Target, a pilus assembly protein from Pseudomonadota (possibly one domain of it): MKYAICATLLLSLSGCLTMSGEYTVTAHDASGAQITKLGTFTAEGHNIYPIRNAFCLNAPGATVIIRDARTGEELRSESPYHCR

Starting antibody Fv: VH: EVQLQESGTELVKPGASVKISCKASGYTFTDYPMHWVKQRPEQGLEWIGYINPENGDIKYNEKFKVKATLTADQSSSTAYMQLNSLTSEDSAVYFCKRGLPGLNALDYWGQGTTLTVSS VL: DIELTQSPSSLSASLGGKVTITCKASQDVDIVLGWYQHKPGKGPRLLIHYATILQPGIPSRFRGSGSGRDYSFSISNLEGGDIATYYCLQTRELDTFGGGTKLEIK

Structure prediction before any mutation:
Amino acid sequence: MKYAICATLLLSLSGCLTMSGEYTVTAHDASGAQITKLGTFTAEGHNIYPIRNAFCLNAPGATVIIRDARTGEELRSESPYHCR
Amino acid sequence: EVQLQESGTELVKPGASVKISCKASGYTFTDYPMHWVKQRPEQGLEWIGYINPENGDIKYNEKFKVKATLTADQSSSTAYMQLNSLTSEDSAVYFCKRGLPGLNALDYWGQGTTLTVSS
Amino acid sequence: DIELTQSPSSLSASLGGKVTITCKASQDVDIVLGWYQHKPGKGPRLLIHYATILQPGIPSRFRGSGSGRDYSFSISNLEGGDIATYYCLQTRELDTFGGGTKLEIK
């Protein structure tokens, strides 16, 4: 349960994570260019995490960008994600 | 369009060796490991191993480590599997499959090569 | 190595019915598990990846669920074209197939 309420205070700020919705997931190299062999994936809600983790397995050091599939806006609390 | 074209059907005698090819097109050959899979009606699908064509790294299922030898030729975009000391247990359909760990949606399969080892 | 125990090994069902197949992993595969359809004379066809995500072009009557070590796959509104053998595959650590499930439709 670490997310019972991500901020007891206010969660009208876009920082409160919503796991509903459809997102695109892409991986990028140090220059910011998309690593095209990993493709662009669309995932609903929490399914973004297995894709992100698989990208990081295949491209250590990459940056994973997660965007709302409808609007193109980054999912602030989860993107960018820096692979180790 | 990604395509994996395997060599044709083989009929061979026990004790012989065979080399099956898998020619890749429609993508950068060195971007993806090439896997090999054995299919028999009673045993289902068995993973044999993979080769990374970029650097030659190979992993085998221990069951196949002595039976199979995987190679790749970057210049022809072709992966190969040699099967040695053939017995009737080696009669099967063999598939090549491109894939990255954890990213099954990017997998593509060859059409399969039927190997028949007849006594 | 991660083992996948797939059940049942065979089953028979009626047109328009529903079937469910299970796949249990010896270790947590963190939903890195796919479901394949295999018909004689053709290469295996990926239906579902990440346990639940349909490949493009696969009808929604195919469905996957599960997490950790325990996964399920179902086909609703069975059609004659669904006669095939179905396999789970994990690629979290190397590759391991389940034993397969042969589906017959009477």

Numbering is sequential along each chain; antibody residues are marked heavy or light, and all others are the target's. Structures and outcomes alike are computed, with each verdict on binding drawn from a predicted interface rather than a measurement.

The site is helical apart from Phe41, which lies on a strand. In CDR-H3, heavy Leu103, Ala105 and Leu106 cover a hydrophobic patch formed by target Leu38, Phe41, Ala54 and Phe55, while heavy Leu100 and Pro101 meet target Asn58. CDR-H1 touches Lys37, and the light chain reaches target Phe41, Asn47, Pro50 and Ile51. This design is the first baseline.

## Variant 1

Heavy Asp31Trp/Gly102Trp with light Tyr50Val is predicted to weaken binding greatly. In the baseline, these positions touch target Lys37, Ala54 (faintly), and Pro50 and Ile51, respectively. The variant cannot be placed reliably, so its contacts are unknown.

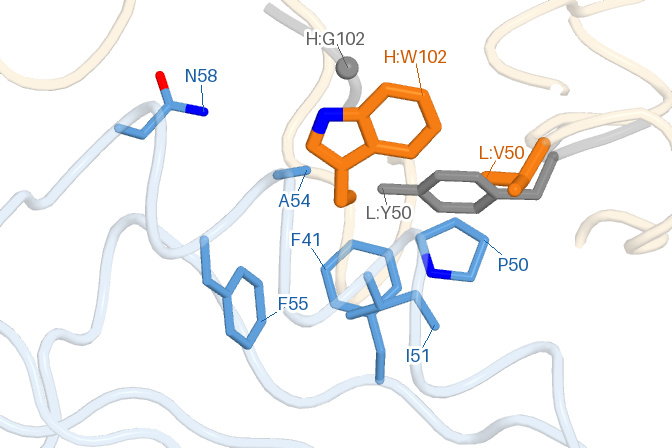
Light Tyr50Val and heavy Gly102Trp on the baseline pose, with old side chains gray, new ones orange, and target Pro50, Ile51 and Ala54 blue. Throughout, dashed lines are the polar contacts of just the one model drawn; some don't hold up in repeat predictions, and the text doesn't count them.

## Variant 2

For heavy Pro33Tyr/Ile58Thr/Pro101Lys, the predicted effect is strongly negative. Heavy 33 and 58 make no lasting contact before or after. Heavy Lys101 keeps the backbone hydrogen bond to target Asn58 but leaves Leu57. The hydrogen bond from heavy Tyr32 to target Lys37 also disappears, along with some CDR-H3 packing on Ala54 and Phe41, suggesting that the loops shift.

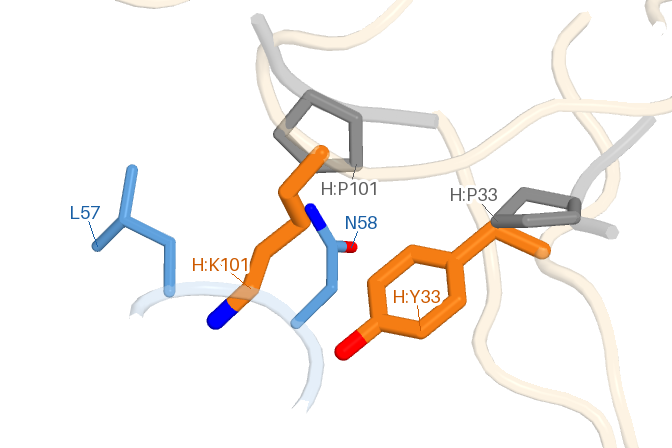
Heavy Pro33Tyr/Pro101Lys, with target Leu57 and Asn58.

## Variant 3

Heavy Tyr32Phe with light His49Leu/Tyr50Ala is strongly disfavored by the calculation. No dependable complex emerges. Phenylalanine lacks the hydroxyl that presumably bonds to the target Lys37 backbone, and the light edits remove rings that rest on target Phe41, Pro50 and Ile51; any of these losses could matter.

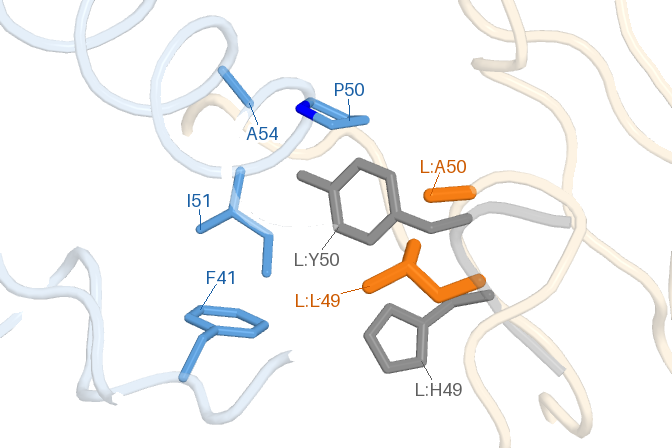
Light His49Leu/Tyr50Ala on the baseline pose, with target Phe41, Pro50 and Ile51.

## Variant 4

Heavy Pro101Val with light Val32Glu/Glu93Ser is expected to be a much weaker binder. Heavy Val101 retains proline's contacts, light Glu32 grazes target Pro50, and light 93 remains uninvolved. Heavy Asp31 gains a backbone hydrogen bond to Lys37, but heavy Leu103 loses target Phe55 and heavy Leu106 loses target Leu38. Poorer hydrophobic coverage may outweigh the new bond.

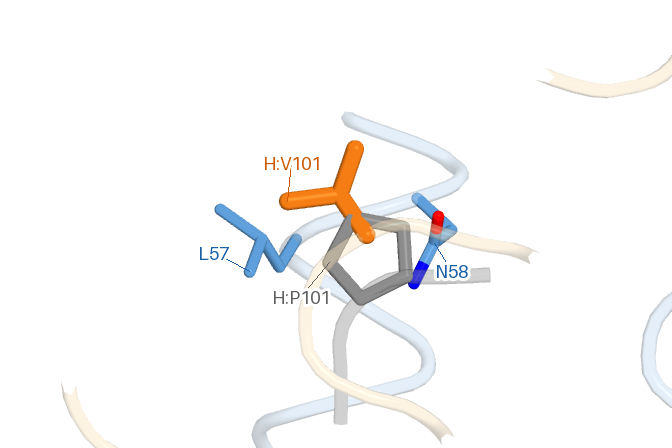
Heavy Pro101Val, with target Leu57 and Asn58.

## Variant 5

Heavy Gly102Ser/Leu106Asp with light Tyr50Gln is predicted to impair binding severely. The binding geometry becomes uncertain. Heavy Leu106 lies against target Leu38 and Phe41, where burying a carboxylate would probably be costly, although that edit is not tested alone.

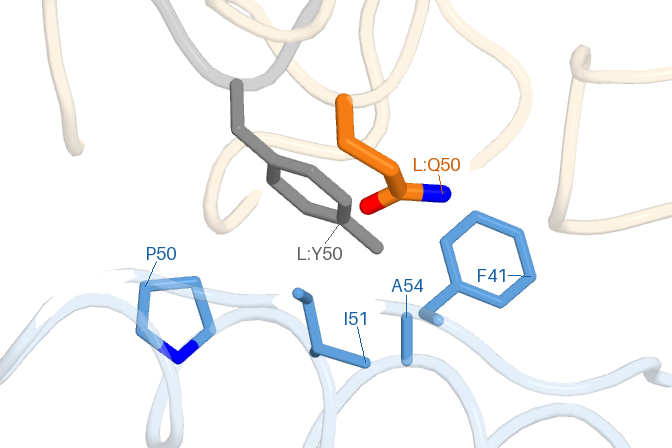
Light Tyr50Gln, with target Phe41, Pro50 and Ile51.

## Variant 6

Heavy Gly102Arg with light Ile31Phe/His49Asn has a large negative predicted effect. In the baseline, light Ile31 meets target Pro50 and light His49, a framework residue, meets target Phe41. Without a credible model of the variant, contacts cannot explain the decline.

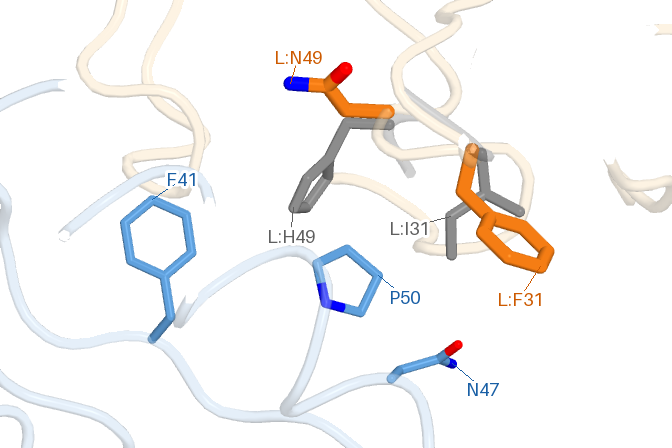
Light Ile31Phe/His49Asn on the baseline pose, with target Phe41, Asn47 and Pro50.

## Variant 7

Heavy Asp31Tyr/Leu100Thr/Leu103Met is sharply disfavored by the calculation. The original residues contact target Lys37, Asn58 and the hydrophobic patch, respectively. Flexible methionine may fit that patch less snugly than leucine, but there is no reliable structure to confirm it.

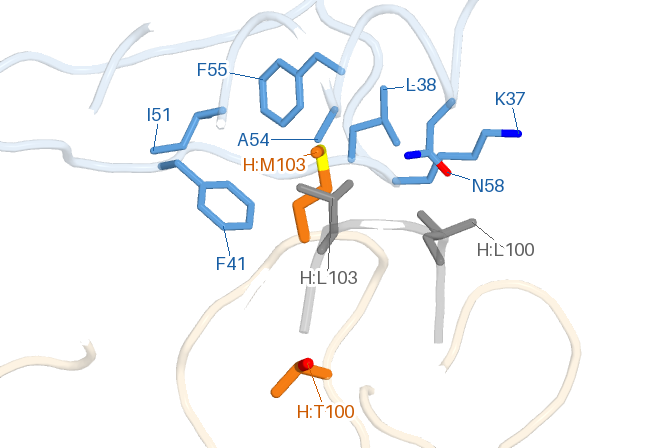
Heavy Leu100Thr/Leu103Met, with target Phe41, Ala54, Phe55 and Asn58.

## Variant 8

Heavy Gly102Tyr/Leu103Phe with light Tyr50Glu is predicted to improve binding and becomes the baseline. Heavy Phe103 keeps the contacts with target Phe41, Ala54 and Phe55, and its ring plausibly suits these aromatic neighbors. Heavy Tyr102 takes over target Leu57 from heavy Pro101.

Light Glu50 holds target Pro50 but gives up Ile51, which light Ile53 now reaches, and light Thr52 gains a hydrogen bond to target Asn47. The benefit cannot be assigned to any one edit.

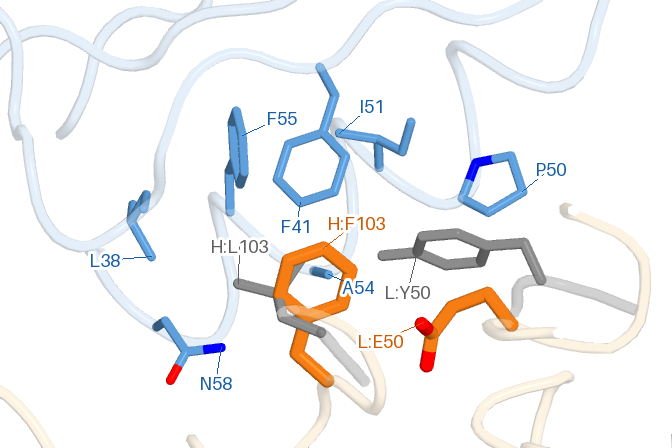
Heavy Leu103Phe and light Tyr50Glu, with target Phe41, Pro50, Ile51, Ala54 and Phe55.

## Variant 9

Heavy Leu100Ile/Tyr102Asp with light Ile53Val is predicted to weaken binding markedly. Its placement is unresolved. Aspartate would put charge beside target Leu57, and valine would shorten a side chain spanning Asn47, Pro50 and Ile51; both are possible costs.

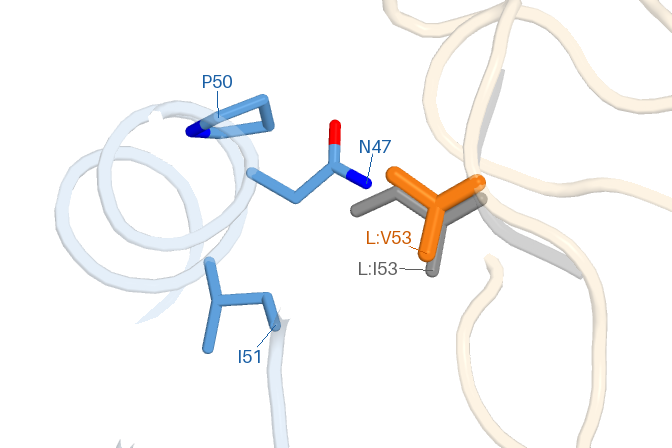
Light Ile53Val on the baseline pose, with target Asn47, Pro50 and Ile51.

## Variant 10

With heavy Tyr102Phe/Leu106Tyr and light Ile53His, the antibody is expected to be a far weaker binder. No trustworthy arrangement is found. Heavy Leu106 and light Ile53 both cover largely nonpolar surface, which more polar rings may fit poorly.

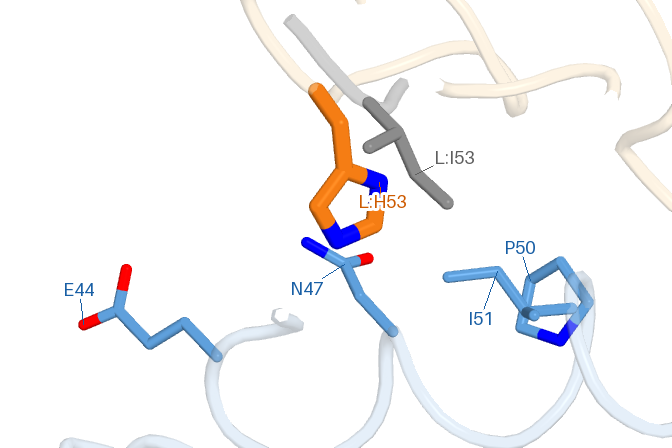
Light Ile53His on the baseline pose, with target Asn47, Pro50 and Ile51.

## Variant 11

The predicted effect of heavy Asp31Tyr/Tyr32Trp/Pro101Leu is strongly negative. Both CDR-H1 residues touching target Lys37 grow larger, and CDR-H3 loses a proline whose backbone bonds to Asn58. Crowding or added loop flexibility could contribute, but the model is too uncertain to tell.

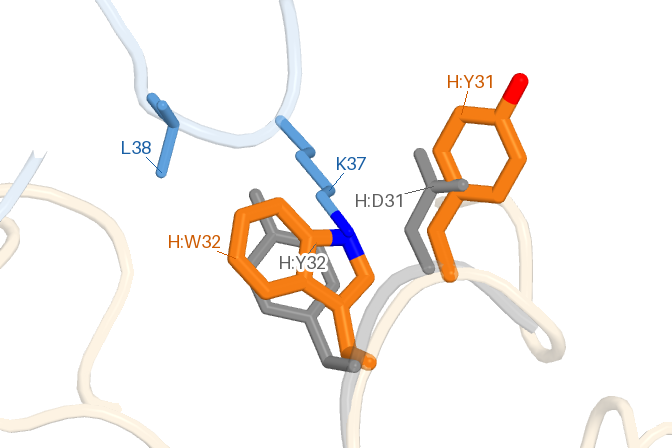
Heavy Asp31Tyr/Tyr32Trp on the baseline pose, with target Lys37 and Leu38.

## Variant 12

Heavy Leu100Asn/Tyr102Ser with light Thr52Gln is predicted to impair binding greatly. Small polar residues replace those lying against target Asn58 and Leu57, and the hydrogen-bond partner of Asn47 lengthens. The resulting contacts cannot be established.

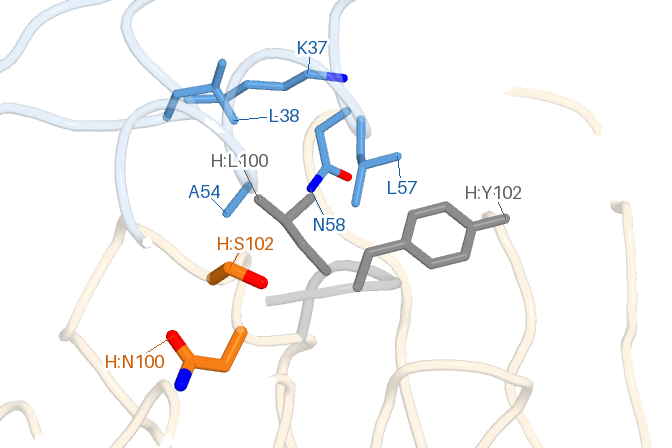
Heavy Leu100Asn/Tyr102Ser on the baseline pose, with target Leu57 and Asn58.

## Variant 13

Heavy Tyr102Gly with light Ile31Leu/Thr52Asn is favored by the calculation and is carried forward as the baseline. The restored heavy Gly102 only brushes target Ala54 and Leu57, so tyrosine's packing appears dispensable. Light Leu31 still meets target Pro50, and light Asn52 maintains the hydrogen bond to target Asn47, a pairing that suits two amides. These similar contacts do not reveal the source of the gain.

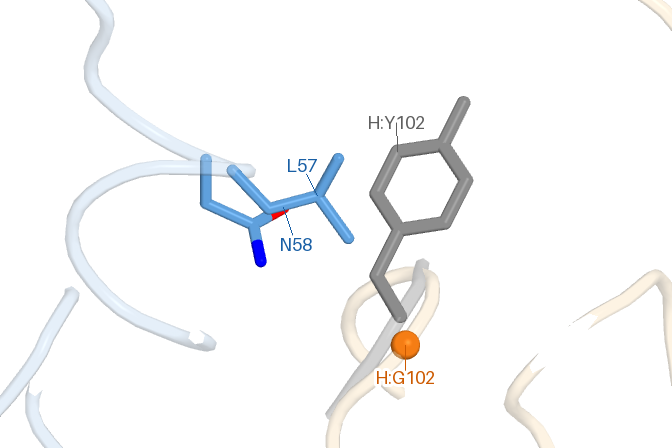
Heavy Tyr102Gly, with target Leu57 and Asn58.

## Variant 14

Heavy Tyr32Leu/Pro101Lys with light His49Ala is predicted to weaken binding substantially. Heavy Leu32 loses the hydrogen bond to target Lys37 and scarcely reaches it, while light Ala49 falls short of target Phe41. Heavy Lys101 preserves its backbone bond and heavy Leu100 picks up target Leu38, apparently too little to compensate.

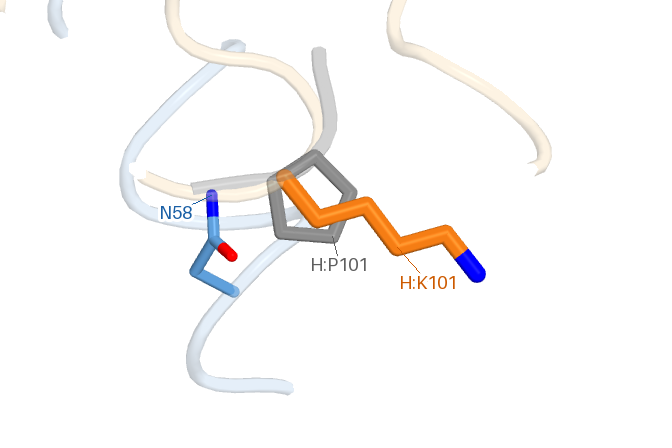
Heavy Pro101Lys, with target Asn58.

## Variant 15

For heavy Tyr32Met/Pro101Glu with light Leu31Arg, the predicted effect is large and negative. Light Arg31 keeps target Pro50 and adds a hydrogen bond to Asn47, and the heavy Glu101 backbone still bonds to target Asn58. Heavy Met32, however, forfeits the hydrogen bond and most packing at target Lys37. As in variant 14, losing tyrosine, proline's rigidity or both may be responsible.

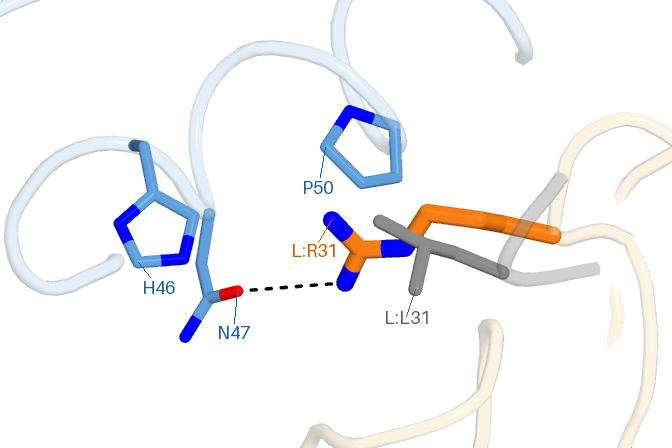
Light Leu31Arg, with target His46, Asn47 and Pro50.

## Variant 16

Heavy Leu100Tyr/Gly102Ala with light Ile53Phe is strongly disfavored by the calculation. Rings replace the aliphatic side chains touching target Asn58, Asn47 and Ile51. They may be too bulky, though no convincing complex is available to show it.

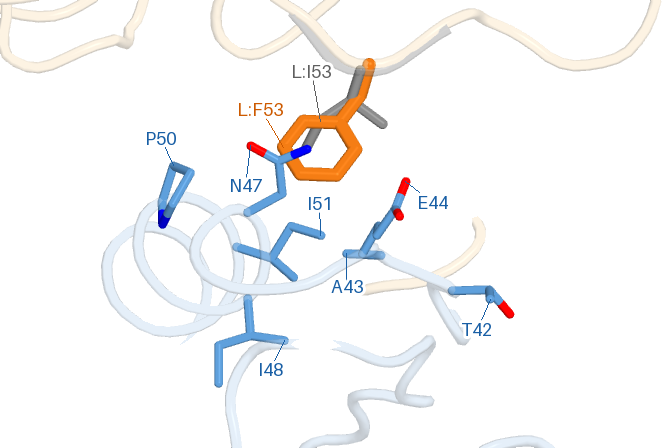
Light Ile53Phe on the baseline pose, with target Asn47, Pro50 and Ile51.

## Final design and site preferences

Variant 13 is the best overall and is expected to be a much stronger binder than the start, from which it differs by heavy Leu103Phe and light Ile31Leu/Tyr50Glu/Thr52Asn.

Final sequence: VH: EVQLQESGTELVKPGASVKISCKASGYTFTDYPMHWVKQRPEQGLEWIGYINPENGDIKYNEKFKVKATLTADQSSSTAYMQLNSLTSEDSAVYFCKRGLPGFNALDYWGQGTTLTVSS VL: DIELTQSPSSLSASLGGKVTITCKASQDVDLVLGWYQHKPGKGPRLLIHEANILQPGIPSRFRGSGSGRDYSFSISNLEGGDIATYYCLQTRELDTFGGGTKLEIK

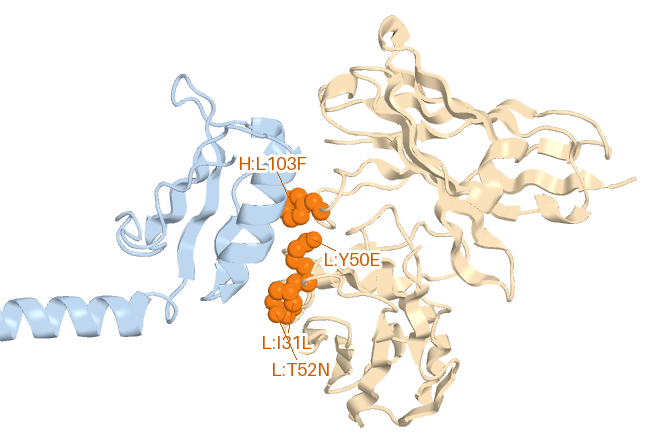
The final complex, with the target pale blue, the antibody pale orange and side chains that differ from the start as orange spheres.

The predictions favor nonpolar coverage of target Leu38, Phe41, Ala54 and Phe55 by an aromatic heavy Phe103 and aliphatic heavy Ala105 and Leu106, supported by the light His49 ring. Hydrogen bonds surround this core: heavy Tyr32 to the target Lys37 backbone, the heavy Pro101 backbone to target Asn58, and a small polar residue at light 52 to target Asn47. Light Leu31, Glu50 and Ile53 cover target Pro50 and Ile51. Heavy 102 is glycine or tyrosine in the favored designs, so size alone does not define its needs.

The predictions argue against combinations that replace heavy Tyr32, Leu100 or Pro101, enlarge heavy Asp31, put polar groups at heavy 106, or alter light His49 or Ile53. Because edits always come in groups, each positional preference remains an inference.